The site on the bacterial phosphohistidine phosphatase SixA posed a problem of mixed chemistry. Nonpolar side chains lay among acidic and basic ones, so an antibody had to cover hydrophobic surface without burying charges that had no partner.

Target sequence: MKTLFLVRHAKSSKDDPSLPDRERPLNDRGRQDAPEMGKRLAERKLKPDLLLSSPALRALTTAQLIADELGYARKDIALDDQLYATSAEELLAVVRALDKKLDCVMLFGHNPEFTDFAHRLSDEITDMPTCAVARFSFDTKAWEDVGEITPSKVTLESPKE

Starting antibody Fv: VH: EVQLVESGAEVKKPGASVKVSCKASGYNITKHATHWVRQAPGQRLEWMGWISPVTRLKKYSQKFQDRVTITRDTSASTAYMELSSLRSEDTAIYYCARDYNDYGSDDESADLIRFAYWGQGTLVTVSS VL: QSALTQPASVSGSPGQSITISCTGTSSDVGGMDLVSWFQQHPGKAPKLMLYDVSKRPSGVSSRFSGSKSGNTASLTISGLQAEDEADYYCSSRGKNLQWVFGGGTKLTVL

Co-folded model of the target and the binder:
Amino acid sequence: MKTLFLVRHAKSSKDDPSLPDRERPLNDRGRQDAPEMGKRLAERKLKPDLLLSSPALRALTTAQLIADELGYARKDIALDDQLYATSAEELLAVVRALDKKLDCVMLFGHNPEFTDFAHRLSDEITDMPTCAVARFSFDTKAWEDVGEITPSKVTLESPKE
Amino acid sequence: EVQLVESGAEVKKPGASVKVSCKASGYNITKHATHWVRQAPGQRLEWMGWISPVTRLKKYSQKFQDRVTITRDTSASTAYMELSSLRSEDTAIYYCARDYNDYGSDDESADLIRFAYWGQGTLVTVSS
Amino acid sequence: QSALTQPASVSGSPGQSITISCTGTSSDVGGMDLVSWFQQHPGKAPKLMLYDVSKRPSGVSSRFSGSKSGNTASLTISGLQAEDEADYYCSSRGKNLQWVFGGGTKLTVL
Repeated sequence: MKTLFLVRHAKSSKDDPSLPDRERPLNDRGRQDAPEMGKRLAERKLKPDLLLSSPALRALTTAQLIADELGYARKDIALDDQLYATSAEELLAVVRALDKKLDCVMLFGHNPEFTDFAHRLSDEITDMPTCAVARFSFDTKAWEDVGEITPSKVTLESPKE
Repeated sequence: EVQLVESGAEVKKPGASVKVSCKASGYNITKHATHWVRQAPGQRLEWMGWISPVTRLKKYSQKFQDRVTITRDTSASTAYMELSSLRSEDTAIYYCARDYNDYGSDDESADLIRFAYWGQGTLVTVSS
Repeated sequence: QSALTQPASVSGSPGQSITISCTGTSSDVGGMDLVSWFQQHPGKAPKLMLYDVSKRPSGVSSRFSGSKSGNTASLTISGLQAEDEADYYCSSRGKNLQWVFGGGTKLTVL
């Protein structure tokens, strides 16, 4: 069983237009939503093997706030440039390259590519709002099968639901 | 202490291959990306490729993609770059370089710093 | 493919400020805020001086500053000192995770 979580970063601020895109922070709502989604995951006893984040501040902060609720050390969050300014095809390549010893992995990133990737994995998903968490279960022992096999379970949650 | 220590200088003939190692200490090699960059005498730095910190995925410069192979051995904390079909213009210093994930304070210092640390360089000389 | 364009050399006197340019395209320097600058003394590995256009890693003097306008990034060194004499390289990320370096600039302190 391989379990993949796709998390679109929580709501960000555009209040300071002088900031580079990578440095745009979460706004107040985003800072409230990310811990709430983390608490929901913690209530289900989720223990991910790896949190992998875009290096953009809004994605990394979302990952950090969720990690806090899961008891996952912030310093153990991995950063990957392939999750920033990317595509569904590149995201699929990242997932298919994951170490076979990892069974539960959470990716943190951006639209439109996270919605596009989620839709490619299951056509049930047509939009991922901010801080949405899409869960995909695959009946396999190999990450290389992702994109070739249909997930056995798909769920989508967001702060308003 | 973070260190990247590369293998010793090599002398090769045209058509041969070379494999340079980069041993990492003071950190977990699966947490930080490793790049390979070369510099011919008196020439600019050239990016050769990169290996993902947490996956087996690699990206290569278009110039080198037909001849370069980048790998790592997590148990030995070592990255490798192999360049095949060597030519005299491949005479260069070959560097490994490492990114750094800056997880300082919760909000202001969470950065990915690319090419943050460098090995000492490995001179590869290709001559007949 | 092509190196980012830098001037071959620049010079200045101690105490002056100098600027080194790095020109790319809209798909690298212009399109992303991922420009880095490196200092290289003879016989030494490069040292990171700036990243993400204008950020300094720990231990780098505030005399080094960076900016970007359009497809051109700039490194400015104020209060020029003898030890600043070195080669300087820029880098940027393009599409498909392709990193590129500039051709390098030799800084001479007169």

All structures and outcomes here were computed, with effects on binding inferred from modelled complexes and never measured. Antibody residues carry H: for the heavy chain or L: for the light, target residues have no prefix, and numbering is sequential along each chain. Each mutant was compared with the template, the best design up to that point.

## Mutant 1: H:55 and H:114

Two swaps came together, T to A at position H:55 and R to V at position H:114, and the mutant ranked far lower. In the template, H:T55 of CDR-H2 rested against A97 and L98, while H:R114 of CDR-H3 formed a salt bridge with D81 despite lying near R22. The mutant could not be placed reliably on the target. Losing the salt bridge was a plausible cost, but the effects of the swaps could not be separated, and neither was kept.

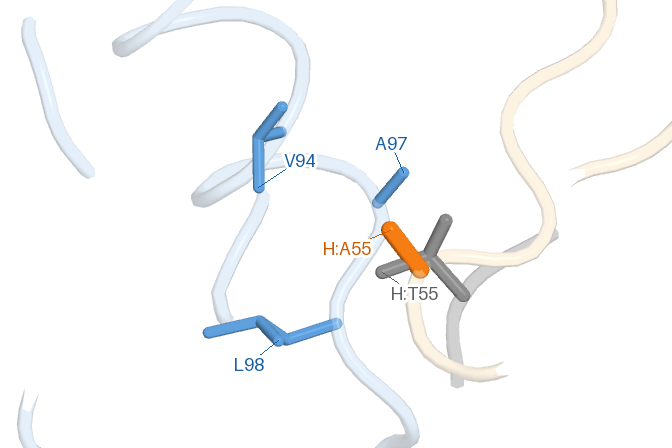
T to A at position H:55, with the old side chain gray, the new one orange and target residues V94, A97 and L98 blue. The close-ups each come from a single predicted structure, whose polar contacts are dashed; the text goes by what most predictions agree on, which may be fewer bonds.

## Mutant 2: L:96

With N to R at position L:96, in CDR-L3, predicted affinity fell sharply. The asparagine had only grazed E90. Arginine might have been expected to pair with that glutamate, but no dependable complex emerged, and so faint an original contact did not explain the loss. The template stayed as it was.

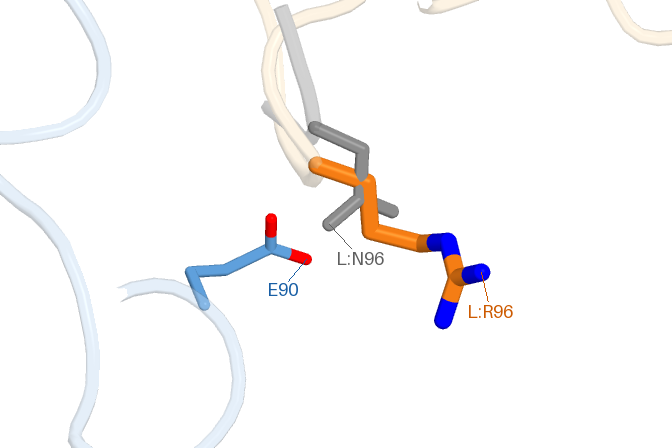
N to R at position L:96, shown with target E90.

## Mutant 3: H:57

The mutant carrying L to F at position H:57 was predicted to bind worse. This CDR-H2 leucine lay against Q82, V94 and A97, on a helical part of the target. A rigid, flat ring may have suited that surface less well than a branched side chain, although the mutant's placement was too uncertain to show it. Leucine stayed.

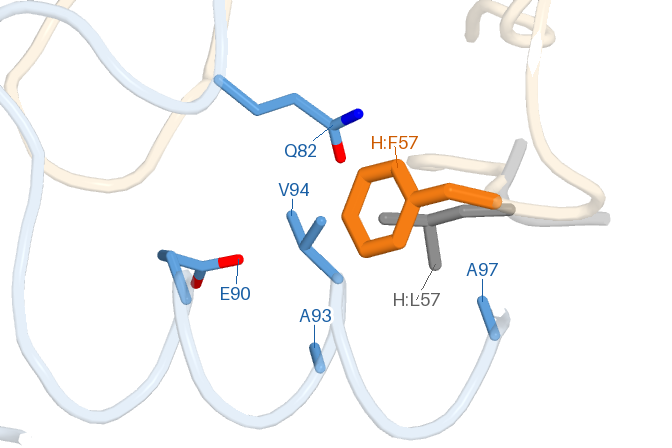
L to F at position H:57, with target Q82, A93, V94 and A97.

## Mutant 4: H:101

Swapping N to Y at position H:101, in CDR-H3, gave a design that ranked lower and was set aside. The asparagine had leaned on L79, a nonpolar neighbour that could in principle welcome an aromatic ring. The prediction gave no trustworthy arrangement for the mutant, so a lack of room for tyrosine remained a guess.

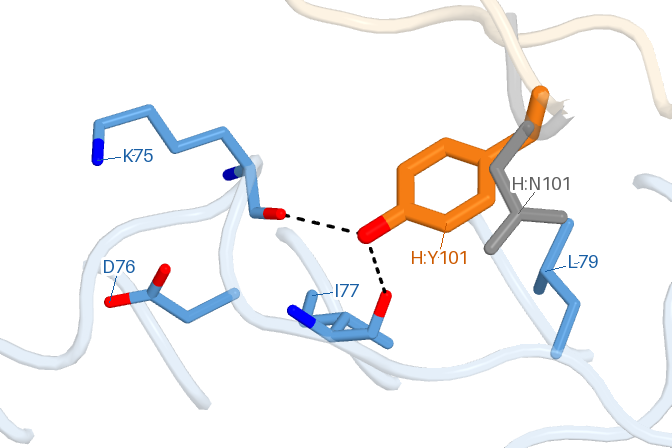
N to Y at position H:101, with target K75, D76, I77 and L79.

## Mutant 5: H:52

After S to H at position H:52, the modelled interaction got much weaker. The CDR-H2 serine had made only glancing contact with D80, and the mutant had no well-defined binding mode. Perhaps the serine occupied a space too tight for an imidazole ring, since a residue can matter simply by being small. It was retained.

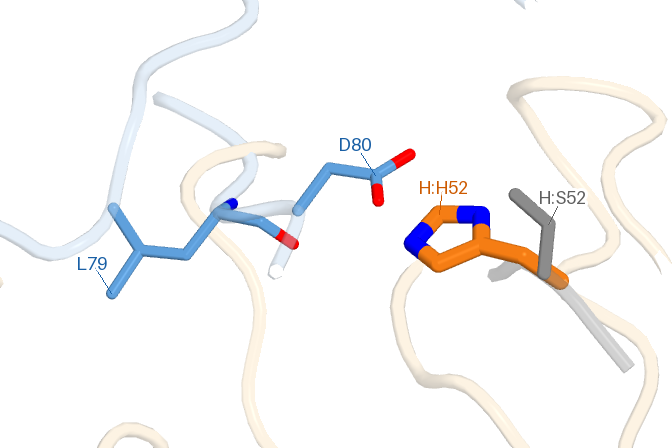
S to H at position H:52, with the mutant laid onto the template's pose beside target L79 and D80.

## Mutant 6: H:110

With A to Y at position H:110, in CDR-H3, the modelled interface improved. Alanine had touched only L60. Tyrosine kept that contact, reached L57 of the target, and hydrogen-bonded to R22 and the backbone of P55. It probably suited this mixed patch because its ring could cover leucines while its hydroxyl could satisfy polar groups.

Elsewhere, H:S52 gained a hydrogen bond to D80, the backbone of H:S105 bonded to R74, and H:L112 settled against R22. The salt bridges from H:R56 to E144 and from L:R93 to D81 were lost, as was the contact of H:T55 with L98. This mutant became the template.

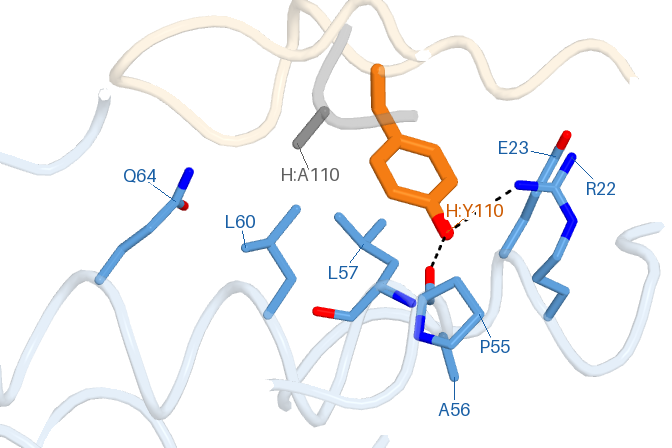
A to Y at position H:110, with target R22, P55, L57 and L60.

## Mutant 7: H:57

On the new template, L to F at position H:57 ranked far lower. Leucine had contacted Q82, A93, V94 and A97, and phenylalanine kept all but V94. Farther away, H:L112 lost its packing against R22, L:K55 its packing against E23, and L:D33 its hydrogen bond to the D21 backbone. The ring had now fared worse in two backgrounds, which suggested that shape mattered here more than added hydrophobic area. The swap was dropped.

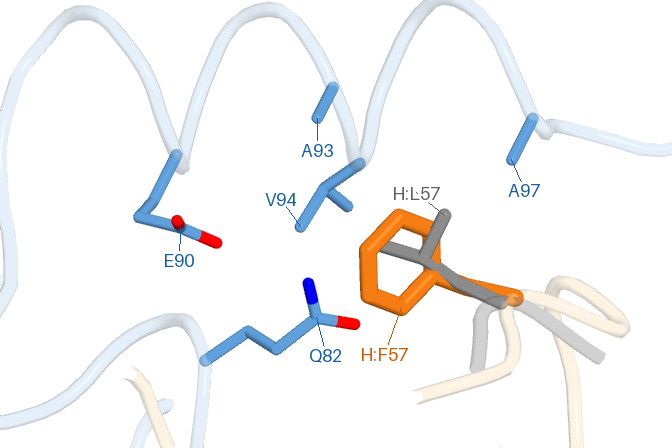
L to F at position H:57, shown among target Q82, E90, A93, V94 and A97.

## Mutant 8: L:97

The mutant carrying L to F at position L:97, in CDR-L3, was predicted to bind better. Both side chains lay against D81 and Q82, so the ring found no new partner, though its broad face may have covered those residues more fully. H:Y100 also gained packing against L79 and a hydrogen bond to its backbone, and L:L34 met Y84, while the bond from H:S105 to R74 disappeared. The phenylalanine joined H:Y110 in the template.

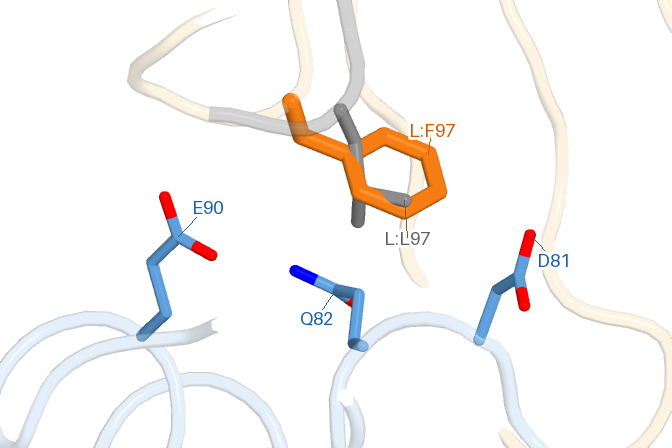
L to F at position L:97, with target D81, Q82 and E90.

## Mutant 9: H:53 and H:54

Neighbouring CDR-H2 residues changed together, P to A at position H:53 and V to L at position H:54, and predicted affinity rose sharply. Proline had just brushed L79, and alanine made no lasting contact. Valine had touched the strand residues L52 and A78, whereas leucine touched only L52.

These local contacts hardly explained so large a gain, but CDR-H3 changed too. H:D102 formed a main-chain hydrogen bond with the backbone of L79, H:Y100 bonded to D81, and H:Y103 came against D76. Hydrogen bonds were lost from H:S52 to D80, from H:Y100 to the L79 backbone and from H:Y110 to the R22 backbone. Removing proline's constraint, lengthening its neighbour, or both may have let the loops settle differently. The swaps entered the template as a pair, with neither tested alone.

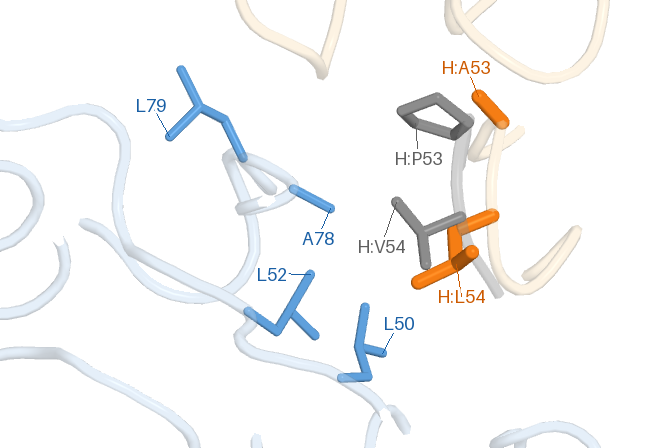
P to A at position H:53 and V to L at position H:54, with target L50, L52, A78 and L79.

## Mutant 10: H:114

Reversing a charge, R to E at position H:114, made the modelled interface deteriorate badly. Arginine had paired with D81 while sitting near the positive R22. Glutamate did the opposite, pairing with R22 beside the negative D81. H:Y100 lost its bond to the D81 backbone and L:D33 left P20, although the H:L112 backbone bonded to R22 and L:K55 regained packing against E23. Complementing D81 appeared to matter more, perhaps because H:D99 already placed an acid nearby. Arginine stayed.

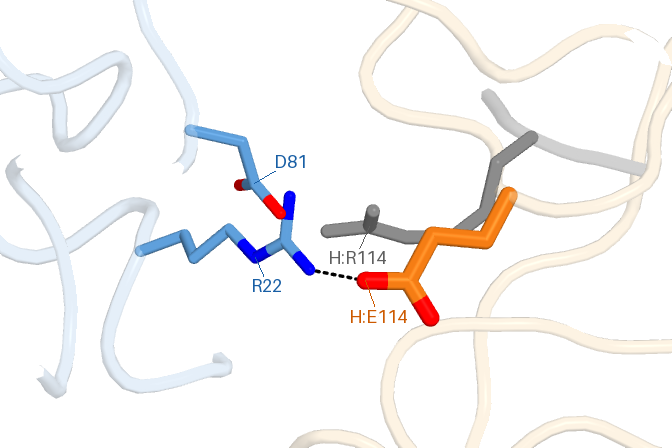
R to E at position H:114, with the template laid onto the mutant's pose beside target R22 and D81.

## Mutant 11: L:33

Swapping D to N at position L:33, in CDR-L1, left the modelled interaction much weaker. The amide still lay against P20 but lacked the aspartate's hydrogen bond to the D21 backbone. Across the interface, H:Y100 lost a bond to D81 and H:D106 its salt bridge with K75, while H:G104 switched its main-chain partner from K75 to I77 and H:R56 regained E144. With size nearly unchanged, the altered charge or hydrogen bonding probably shifted how the Fv sat. The template kept its aspartate.

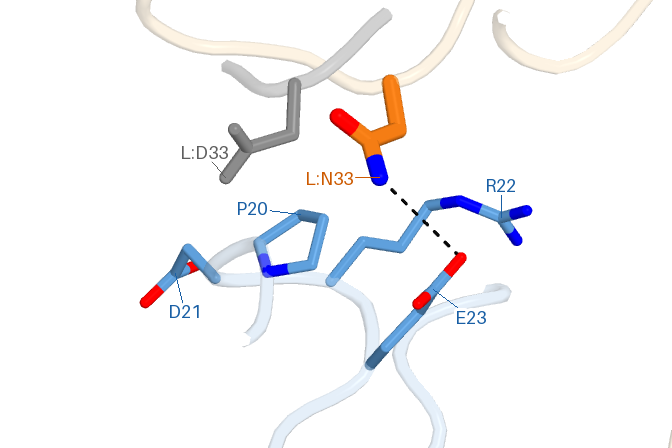
D to N at position L:33, with target P20, D21, R22 and E23.

## Mutant 12: H:103

The design with Y to D at position H:103 ranked far lower and was discarded. This CDR-H3 tyrosine had covered D76 and A78. Aspartate removed the ring and would have brought a negative charge toward D76. Either could have hurt, but the mutant complex was too uncertain to tell.

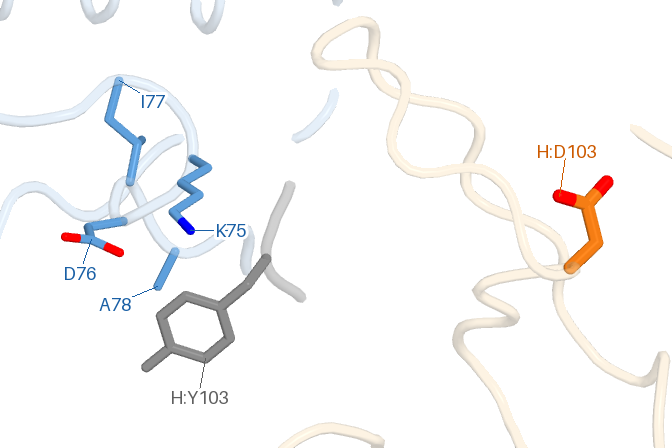
Y to D at position H:103, with the mutant laid onto the template's pose beside target K75, D76, I77 and A78.

## Mutant 13: H:55 and H:100

When T to V at position H:55 was combined with Y to F at position H:100, predicted affinity fell steeply. In CDR-H2, threonine's packing against A97 gave way to marginal contacts with L52, D80 and A97, and H:L54 moved from L52 to L50. In CDR-H3, phenylalanine still covered L79 and D81 and added P55, but the tyrosine's hydrogen bonds to the D81 side chain and backbone were gone. The missing phenolic hydroxyl was a reasonable suspect, though the valine could have contributed. Neither swap was kept.

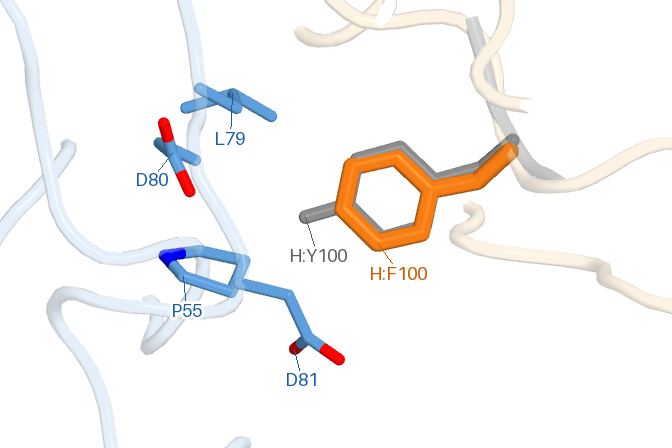
Y to F at position H:100, with target P55, L79, D80 and D81.

## Mutant 14: H:99

With D to G at position H:99, the antibody was predicted to bind far worse. The aspartate's only notable contact was a close approach to the like-charged D81, yet removing it left no reliable model of the complex. The contacts did not explain this. Glycine may have loosened the base of CDR-H3, or the aspartate may have helped organise the loop. The template was unchanged.

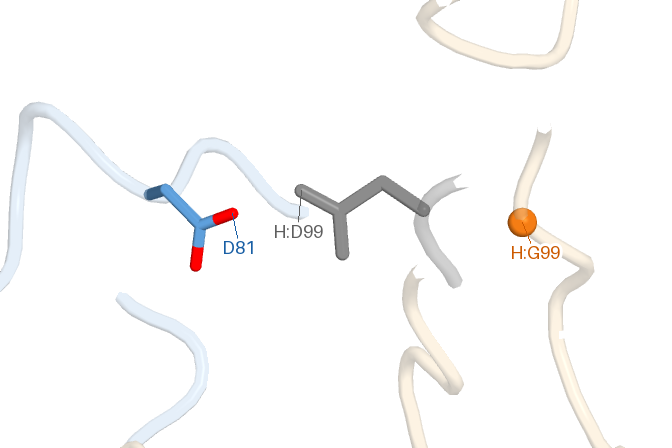
D to G at position H:99, shown with target D81.

## The resulting design

Mutant 9 was the best overall, ranking far higher than the start and giving a confidently predicted interface. It carried P to A at position H:53, V to L at position H:54, A to Y at position H:110 and L to F at position L:97.

Final antibody Fv: VH: EVQLVESGAEVKKPGASVKVSCKASGYNITKHATHWVRQAPGQRLEWMGWISALTRLKKYSQKFQDRVTITRDTSASTAYMELSSLRSEDTAIYYCARDYNDYGSDDESYDLIRFAYWGQGTLVTVSS VL: QSALTQPASVSGSPGQSITISCTGTSSDVGGMDLVSWFQQHPGKAPKLMLYDVSKRPSGVSSRFSGSKSGNTASLTISGLQAEDEADYYCSSRGKNFQWVFGGGTKLTVL

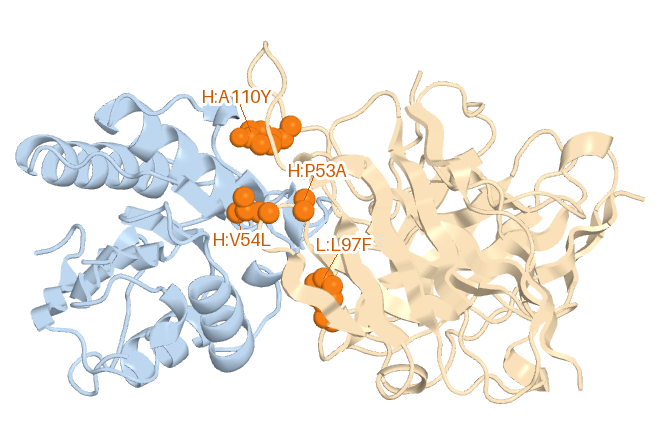
The whole final complex, with the target pale blue, the binder pale orange and the side chains that differ from the start as orange spheres.

## What the predictions favored

The predictions favored a CDR-H3 laid along the target from R74 to D81, with main-chain hydrogen bonds from H:D102 and H:G104 and tyrosines supplying packing. H:Y103 covered D76 and A78. H:Y110, whose partners shifted as the design changed, ended against L60, I77 and L79, bonded to the backbones of R74 and I77. Around D81, the preferred arrangement combined a hydrogen-bonding ring at H:100, a positive charge at H:114 and an aromatic face at L:97, with L:R93 bonding to the target backbone.

On the flanks, the models favored leucine at H:57 against the helix bearing V94, the pair H:A53 and H:L54 near target L52, and aspartate at L:33 beside P20 and D21. They disfavored the rings tried at H:52, H:57 and H:101, arginine at L:96, acids at H:103 and H:114, and glycine at H:99. Added bulk helped only at particular positions, and a nearby charge on the target was a poor guide by itself to which swap would raise predicted affinity.